Changing a minibinder against a lipoyl-binding domain-containing protein

Target, a lipoyl-binding domain-containing protein from Hyphomicrobiales: MMDVKVPDNLWATATLPEGVLERWLVPDGATIGAGDPVAAIRLEEALHEVIAPAPGRLAIAAAEGAVMEPGTLLARLDPERTGSA

Starting minibinder: SEERRIFRRVLRFLARIYPSLRRYVEYLLENPDEEEDGEESVPGLIRQLLRLYVEIYRYYRMVRRGEDVREARRRIRELRRRIFELLERILRKA

Here is the predicted structure of the unmutated complex.
Amino acid sequence: MMDVKVPDNLWATATLPEGVLERWLVPDGATIGAGDPVAAIRLEEALHEVIAPAPGRLAIAAAEGAVMEPGTLLARLDPERTGSA
Amino acid sequence: SEERRIFRRVLRFLARIYPSLRRYVEYLLENPDEEEDGEESVPGLIRQLLRLYVEIYRYYRMVRRGEDVREARRRIRELRRRIFELLERILRKA
């Protein structure tokens, strides 16, 4: 089980310390692949996608509309759920 | 208070994003009301930055509530510019 967190690098050009989780791009419990976009975060005037770091089953932890800061927990990912494929 | 909550949030953000500011953030968290830091010192500049963040949060709240949205957005653009310029100055000195 690994954490999927808001990456710090979204703030490379932003001044505001927080954004908003605009929407999830996959449903809770979805099986996803590494590199799949899973969430969209609005930071100031831009929309940023959070990318899955590994394949696995996604357990959503943050609600749409929630405030996002660097390192906010978005979801947990169970990579072992894809080992049978 | 709300201002103190904003100060802590922004300070933690600065320390996370800009490692060179961590020691100054720790100092400021321990000395929230210190007035003897020079205006051009790194702690003094960060205190000025924190006040800009208090202002910009007030305008973002106005936008969320639909209050004077056109004017609030204008003020936000001005404050973003001032925040970025001051932050660059702080990072050069740190």

All structures and binding outcomes described here were computed, not measured.

1. The first variant changed the binder from I to F at position 17, in helix 1, and from R to K at position 80, in helix 4. Predicted binding was greatly improved. The starting design had no reliable placement on the target, but now F17 rested against target D8, W11 and P70, while K80 lay against target T15 and formed a salt bridge with E44. An aromatic ring suits tryptophan and proline surfaces, and lysine complements glutamate, though neither change could be credited separately. This variant became the baseline.

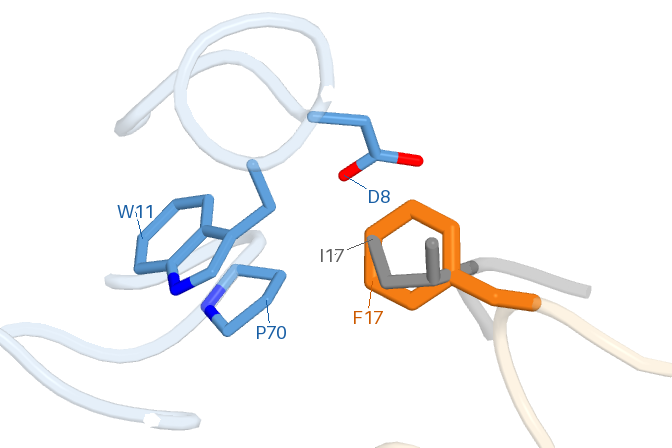
I to F at binder position 17, with the old side chain in gray, the new one in orange, and target D8, W11 and P70 in blue. Each close-up shows one of several predicted models, with close polar atoms joined by dashes; a bond that most other predictions lack is treated as absent in the text.

2. Changing R to K at position 73, in helix 4, was expected to hurt. R73 had leaned on target E45 and formed a salt bridge with it, whereas K73 only grazed it. Binder F17 also lost contact with target W11. The charge was the same, so arginine's longer reach and broader tip probably mattered. The baseline kept R73.

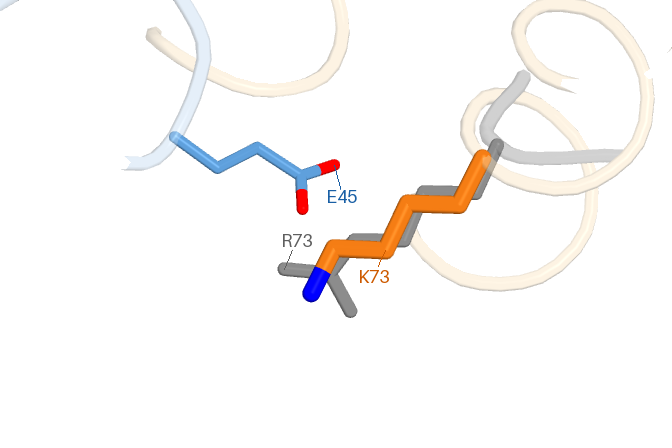
R to K at binder position 73, near target E45.

3. With F to Q at position 13, in helix 1, predicted binding was sharply reduced. F13 had nestled against target W11, P17 and P70, and without it the binder could not be placed with confidence. A flexible, polar amide was probably a poor substitute for a flat, nonpolar face among those rings. F13 stayed.

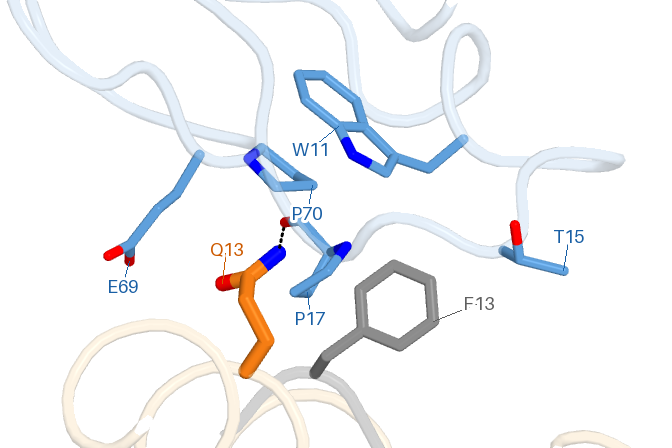
F to Q at binder position 13, with target W11, P17 and P70.

4. Two changes in helix 3, Y to H at position 57 and Y to W at position 60, gave a variant far inferior by the score. Y57 had covered target L16, P17 and E18 and hydrogen-bonded to E18; the smaller H57 kept that bond but packed only against L16. W60 still touched target L16 and E44 and added E45, but lacked the hydrogen bond from Y60 to E44. Elsewhere, binder F84 met target T15, and binder R9 lost its salt bridge to E18. Either change could have been responsible, and neither was kept.

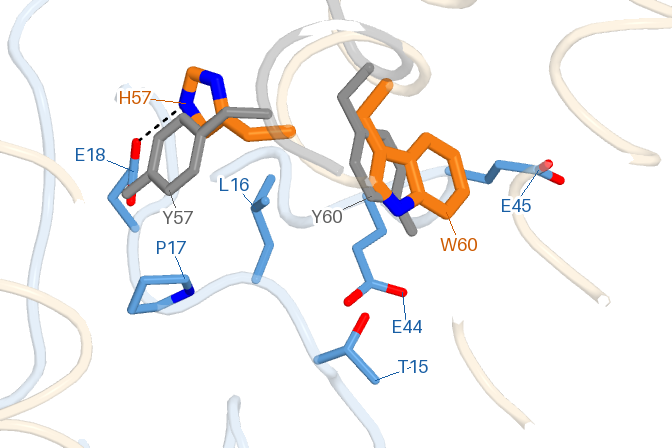
Y to H at binder position 57 and Y to W at position 60, with target L16, P17, E18, E44 and E45.

5. Pairing Y to A at position 53, in helix 3, with L to I at position 87, in helix 4, was expected to hurt badly. No dependable pose emerged. Y53 had hydrogen-bonded to the backbone of target T15 and pressed against T15 and P17, roles that alanine's methyl group could hardly fill. L87 had no consistent target contact, which made position 53 the likelier cause without proving it. Both changes were dropped.

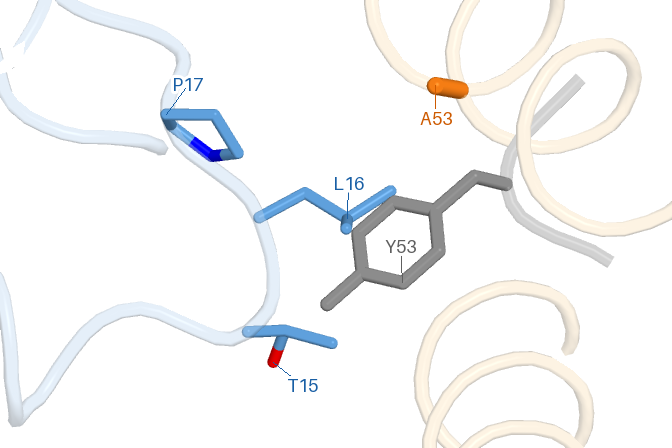
Y to A at binder position 53, beside target T15, L16 and P17.

6. Predicted binding was reduced by R to K at position 16, in helix 1. Like R16, K16 formed a salt bridge with target D8 and touched P70, and it also packed against D8. The losses were in helix 3, where binder Y57 and Y60 no longer hydrogen-bonded to target E18 and E44. The local contacts did not explain the result, though the distant ones suggested a small shift in seating. The baseline stood.

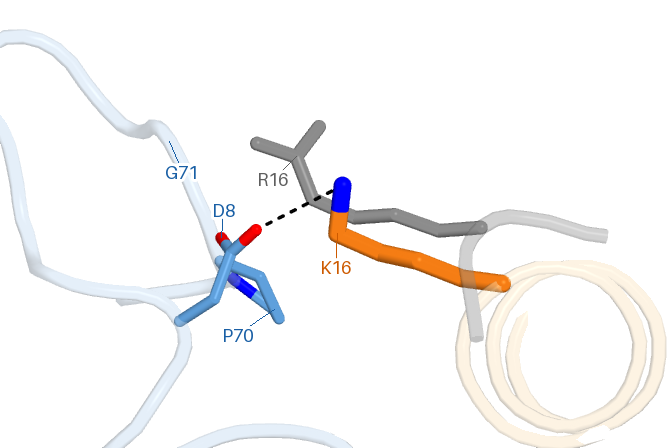
R to K at binder position 16, near target D8 and P70.

7. A variant with R to H at position 16 was superior by the score. H16 replaced the salt bridge to target D8 with a hydrogen bond and packed against both D8 and P70. Binder R9, meanwhile, gave up its packing against target E18 and its salt bridge to E69. Since histidine outperformed both arginine and lysine, a compact polar ring seemed to suit this site better than a long, charged chain. H16 entered the baseline.

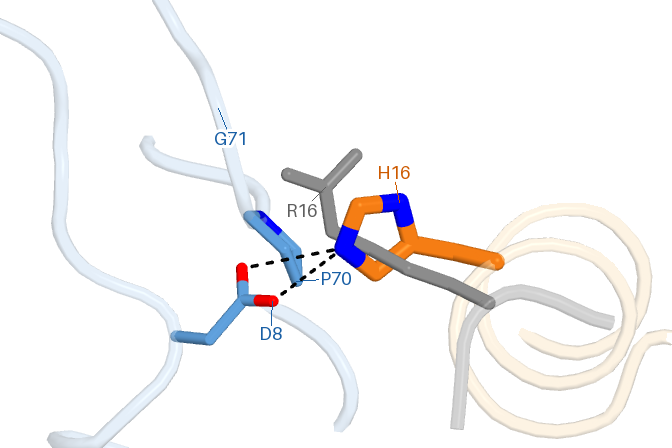
R to H at binder position 16, near target D8 and P70.

8. Changing F to W at position 17 greatly reduced predicted binding. F17 had touched target D8, W11 and P70, but W17 retained only W11. The neighboring binder H16 also stopped packing against D8, although binder R9 regained its packing against target E18. The larger indole probably could not settle where the phenyl ring had, so F17 was retained.

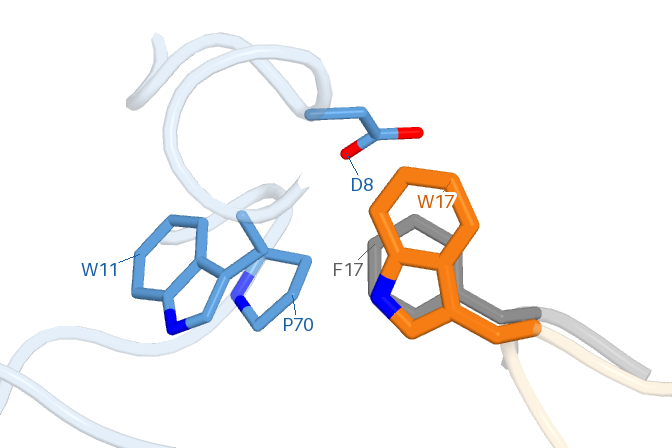
F to W at binder position 17, with target D8, W11 and P70.

9. With R to Y at position 9, in helix 1, the variant was far inferior by the score. R9 had formed a salt bridge with target E18 and lain against V67; with Y9, the binder's placement became uncertain. Tyrosine offers nonpolar surface but no positive charge, a likely drawback beside target E18 and E69. R9 remained in the baseline.

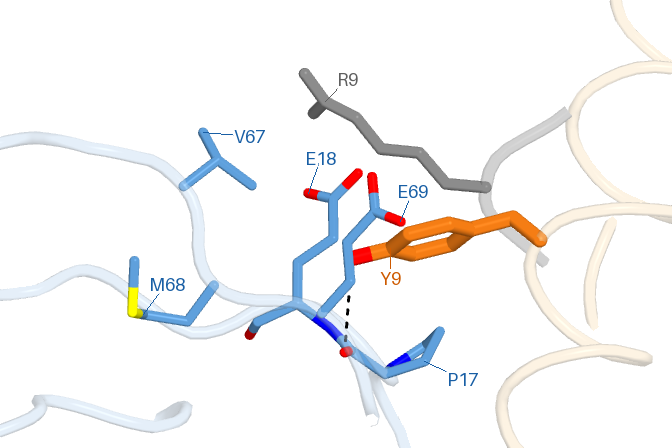
R to Y at binder position 9, with target E18, V67 and E69.

10. Combining R to Q at position 12, in helix 1, with Y to L at position 53 was expected to hurt severely. The model found no convincing arrangement for the complex. Neutral glutamine could not reproduce the salt bridge from R12 to target E69, and leucine had neither the ring that met target T15 and P17 nor the hydroxyl to bond with the T15 backbone. This variant could not separate the two effects and was set aside.

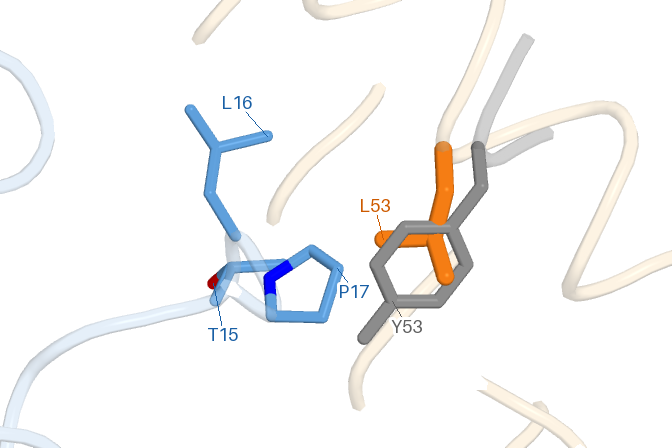
Y to L at binder position 53, with the variant laid onto the earlier design's pose beside target T15, L16 and P17.

11. Predicted binding was much reduced by F to Y at position 17. F17 had fitted against target D8, W11 and P70, yet adding just a hydroxyl left no trustworthy pose. That group may have crowded the site or sat unfavorably near D8. Together with the tryptophan result, this suggested a space closely matched to phenylalanine, which was kept.

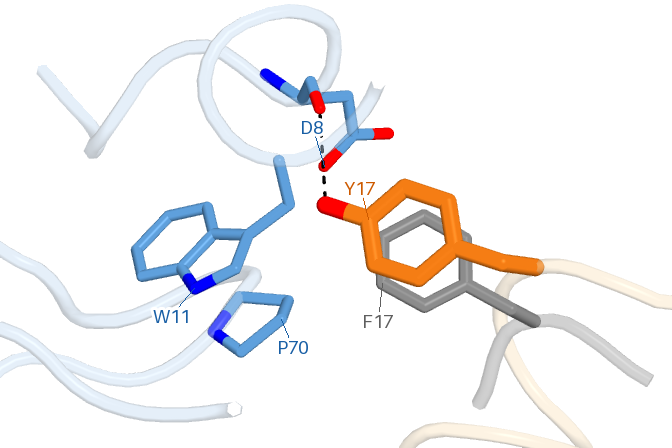
F to Y at binder position 17, with target D8, W11 and P70.

12. Changing I to L at position 56, in helix 3, was expected to help. I56 had only brushed target T15 and L16, whereas L56 packed against both, and binder R9 again packed against target E18. The two side chains are nonpolar isomers, but leucine branches farther from the backbone, which probably put its bulk nearer the target loop. The baseline took on L56.

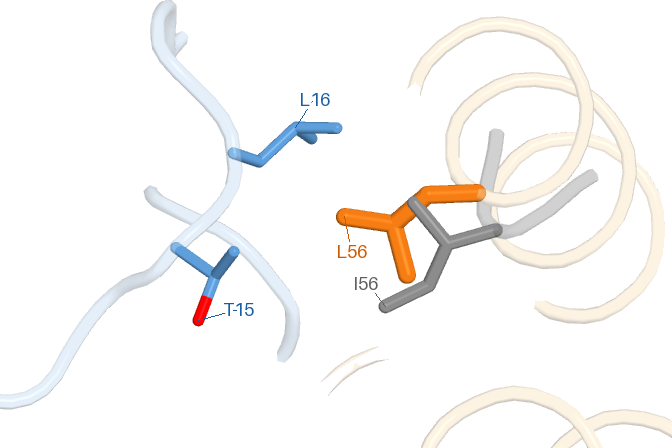
I to L at binder position 56, facing target T15 and L16.

13. Making Y to I at position 53 together with L to H at position 56 strongly reduced predicted binding. I53 lacked the bond to the target T15 backbone and made only glancing contact with T15, L16 and P17. H56 hydrogen-bonded to T15 and still met L16, but lost the packing against T15. Binder R5 gained a salt bridge to target E18, and binder R9 and V10 reached P17, while binder Y60 lost its bond to E44 and V63 left E45. The binder appeared to have shifted, and the new contacts evidently did not compensate. Neither change was isolated or carried forward.

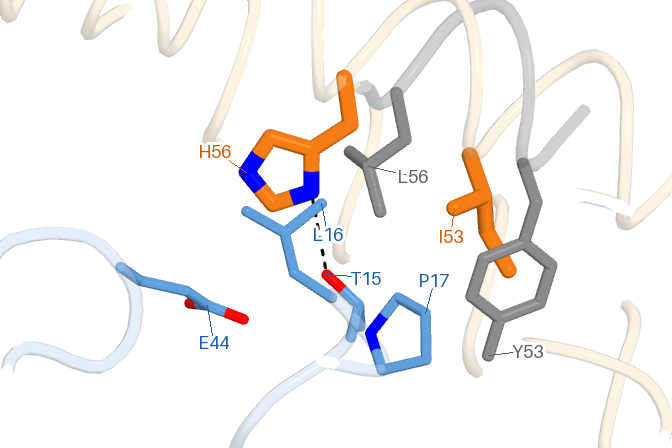
L to H at binder position 56 and Y to I at position 53, with target T15, L16 and P17.

14. The variant with F to Y at position 13 was inferior by the score. Y13 held on to target P17 but lost W11 and P70, and binder H16 stopped packing against D8. New salt bridges from binder R5 to target E18 and from R9 to E69 did not make up the difference. Tyrosine did less harm than glutamine had, consistent with a site that favors a ring without a polar tip. F13 was kept.

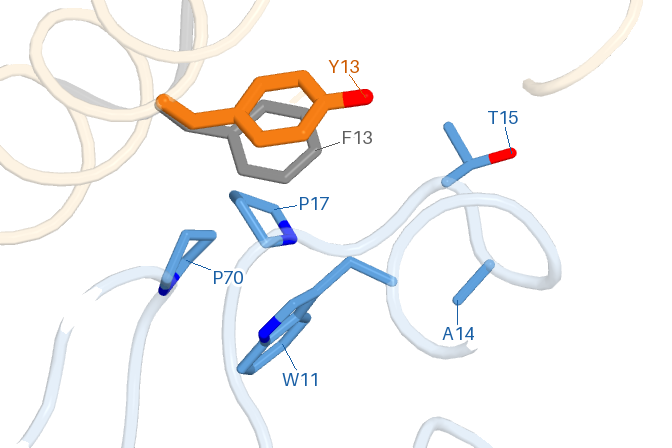
F to Y at binder position 13, with target W11, P17 and P70.

15. On its own, Y to L at position 53 greatly reduced predicted binding. The packing of Y53 against target T15 and P17 and its bond to the T15 backbone gave way to an unresolved pose. This change was therefore damaging even with binder R12 intact. As in the alanine and isoleucine variants, both ring and hydroxyl were missing, so their roles could not be separated. Y53 stayed.

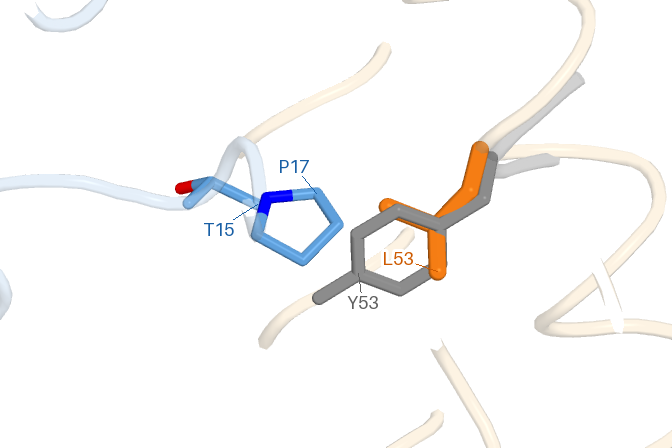
Y to L at binder position 53, with the variant laid onto the earlier design's pose beside target T15 and P17.

16. Changing K to Y at position 80 was expected to hurt greatly. K80 had run alongside target T15 and paired with E44, but with Y80 there was no reliable binding geometry. A bulky, neutral ring probably suited this spot less than a slender, positive chain. Charge might not have been the whole story, since the starting design had arginine here, though it also lacked F17. The baseline kept K80.

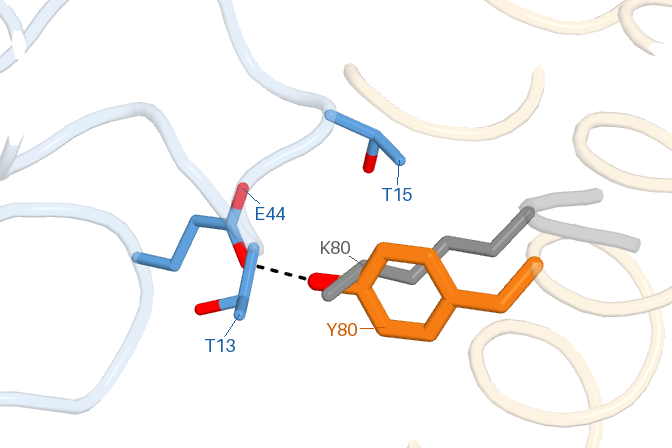
K to Y at binder position 80, near target T13, T15 and E44.

17. With Y to D at position 60, predicted binding was essentially unchanged. D60 still touched target L16 but lost the packing and hydrogen bond that Y60 had made with E44. The contacts did not explain why this loss, along with a negative charge near a glutamate, was tolerated. The result hinted that position 57 had mattered more in variant 4, although tryptophan at 60 was never tested alone. The baseline retained Y60.

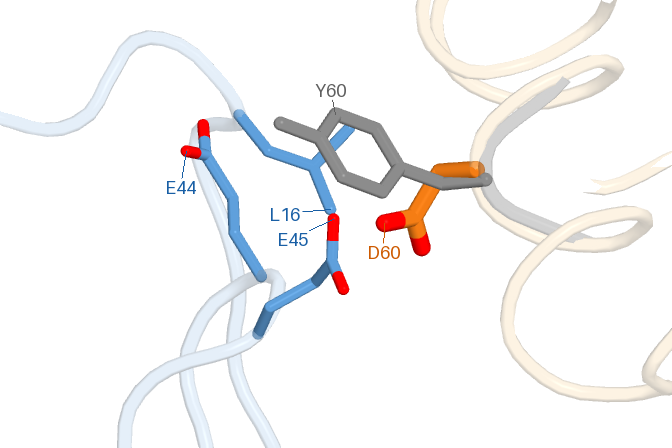
Y to D at binder position 60, near target L16, E44 and E45.

The best design overall was variant 12, which carried R to H at position 16, I to F at position 17, I to L at position 56 and R to K at position 80. It had a confidently modelled interface, and its predicted binding was greatly improved over the start.

Final sequence: SEERRIFRRVLRFLAHFYPSLRRYVEYLLENPDEEEDGEESVPGLIRQLLRLYVELYRYYRMVRRGEDVREARRRIRELKRRIFELLERILRKA

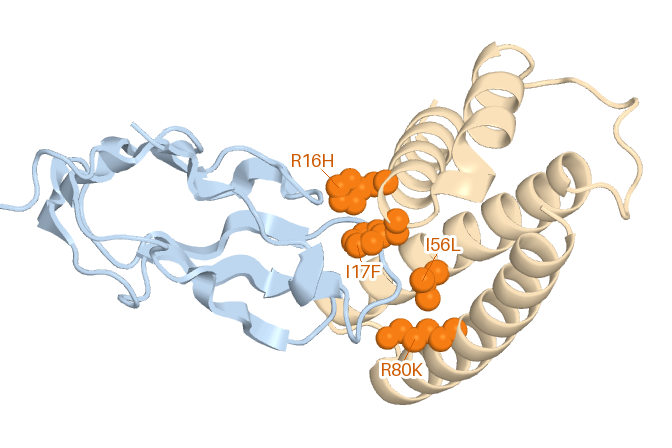
The whole final complex, with the target in pale blue, the binder in pale orange, and side chains that differ from the start as orange spheres.

The predictions favored closely fitted rings on binder helix 1: phenylalanine at 13 against target W11, P17 and P70, phenylalanine at 17 against D8, W11 and P70, and histidine at 16 bonding to D8. On helix 3, they favored tyrosine at 53 to reach the target T15 backbone and leucine at 56 to pack against T15 and L16. Binder Y57 covered target L16 through E18, though it was never changed alone, and binder V63 and I83 added untested nonpolar contacts with target E45 and T15, respectively. Position 60 tolerated aspartate.

Around these residues, the predictions favored positive side chains facing the target's glutamates: binder R9 with E18, R73 with E45 and K80 with E44. Binder R12 paired with E69, but its importance was not isolated. The changes to avoid were polar groups at 13, anything larger than phenylalanine at 17, aliphatic replacements at 53, tyrosine at 9 or 80, and lysine at 16 or 73. Fit appeared to matter as much as chemical class, and extra salt bridges did not rescue variants that had lost their ring packing.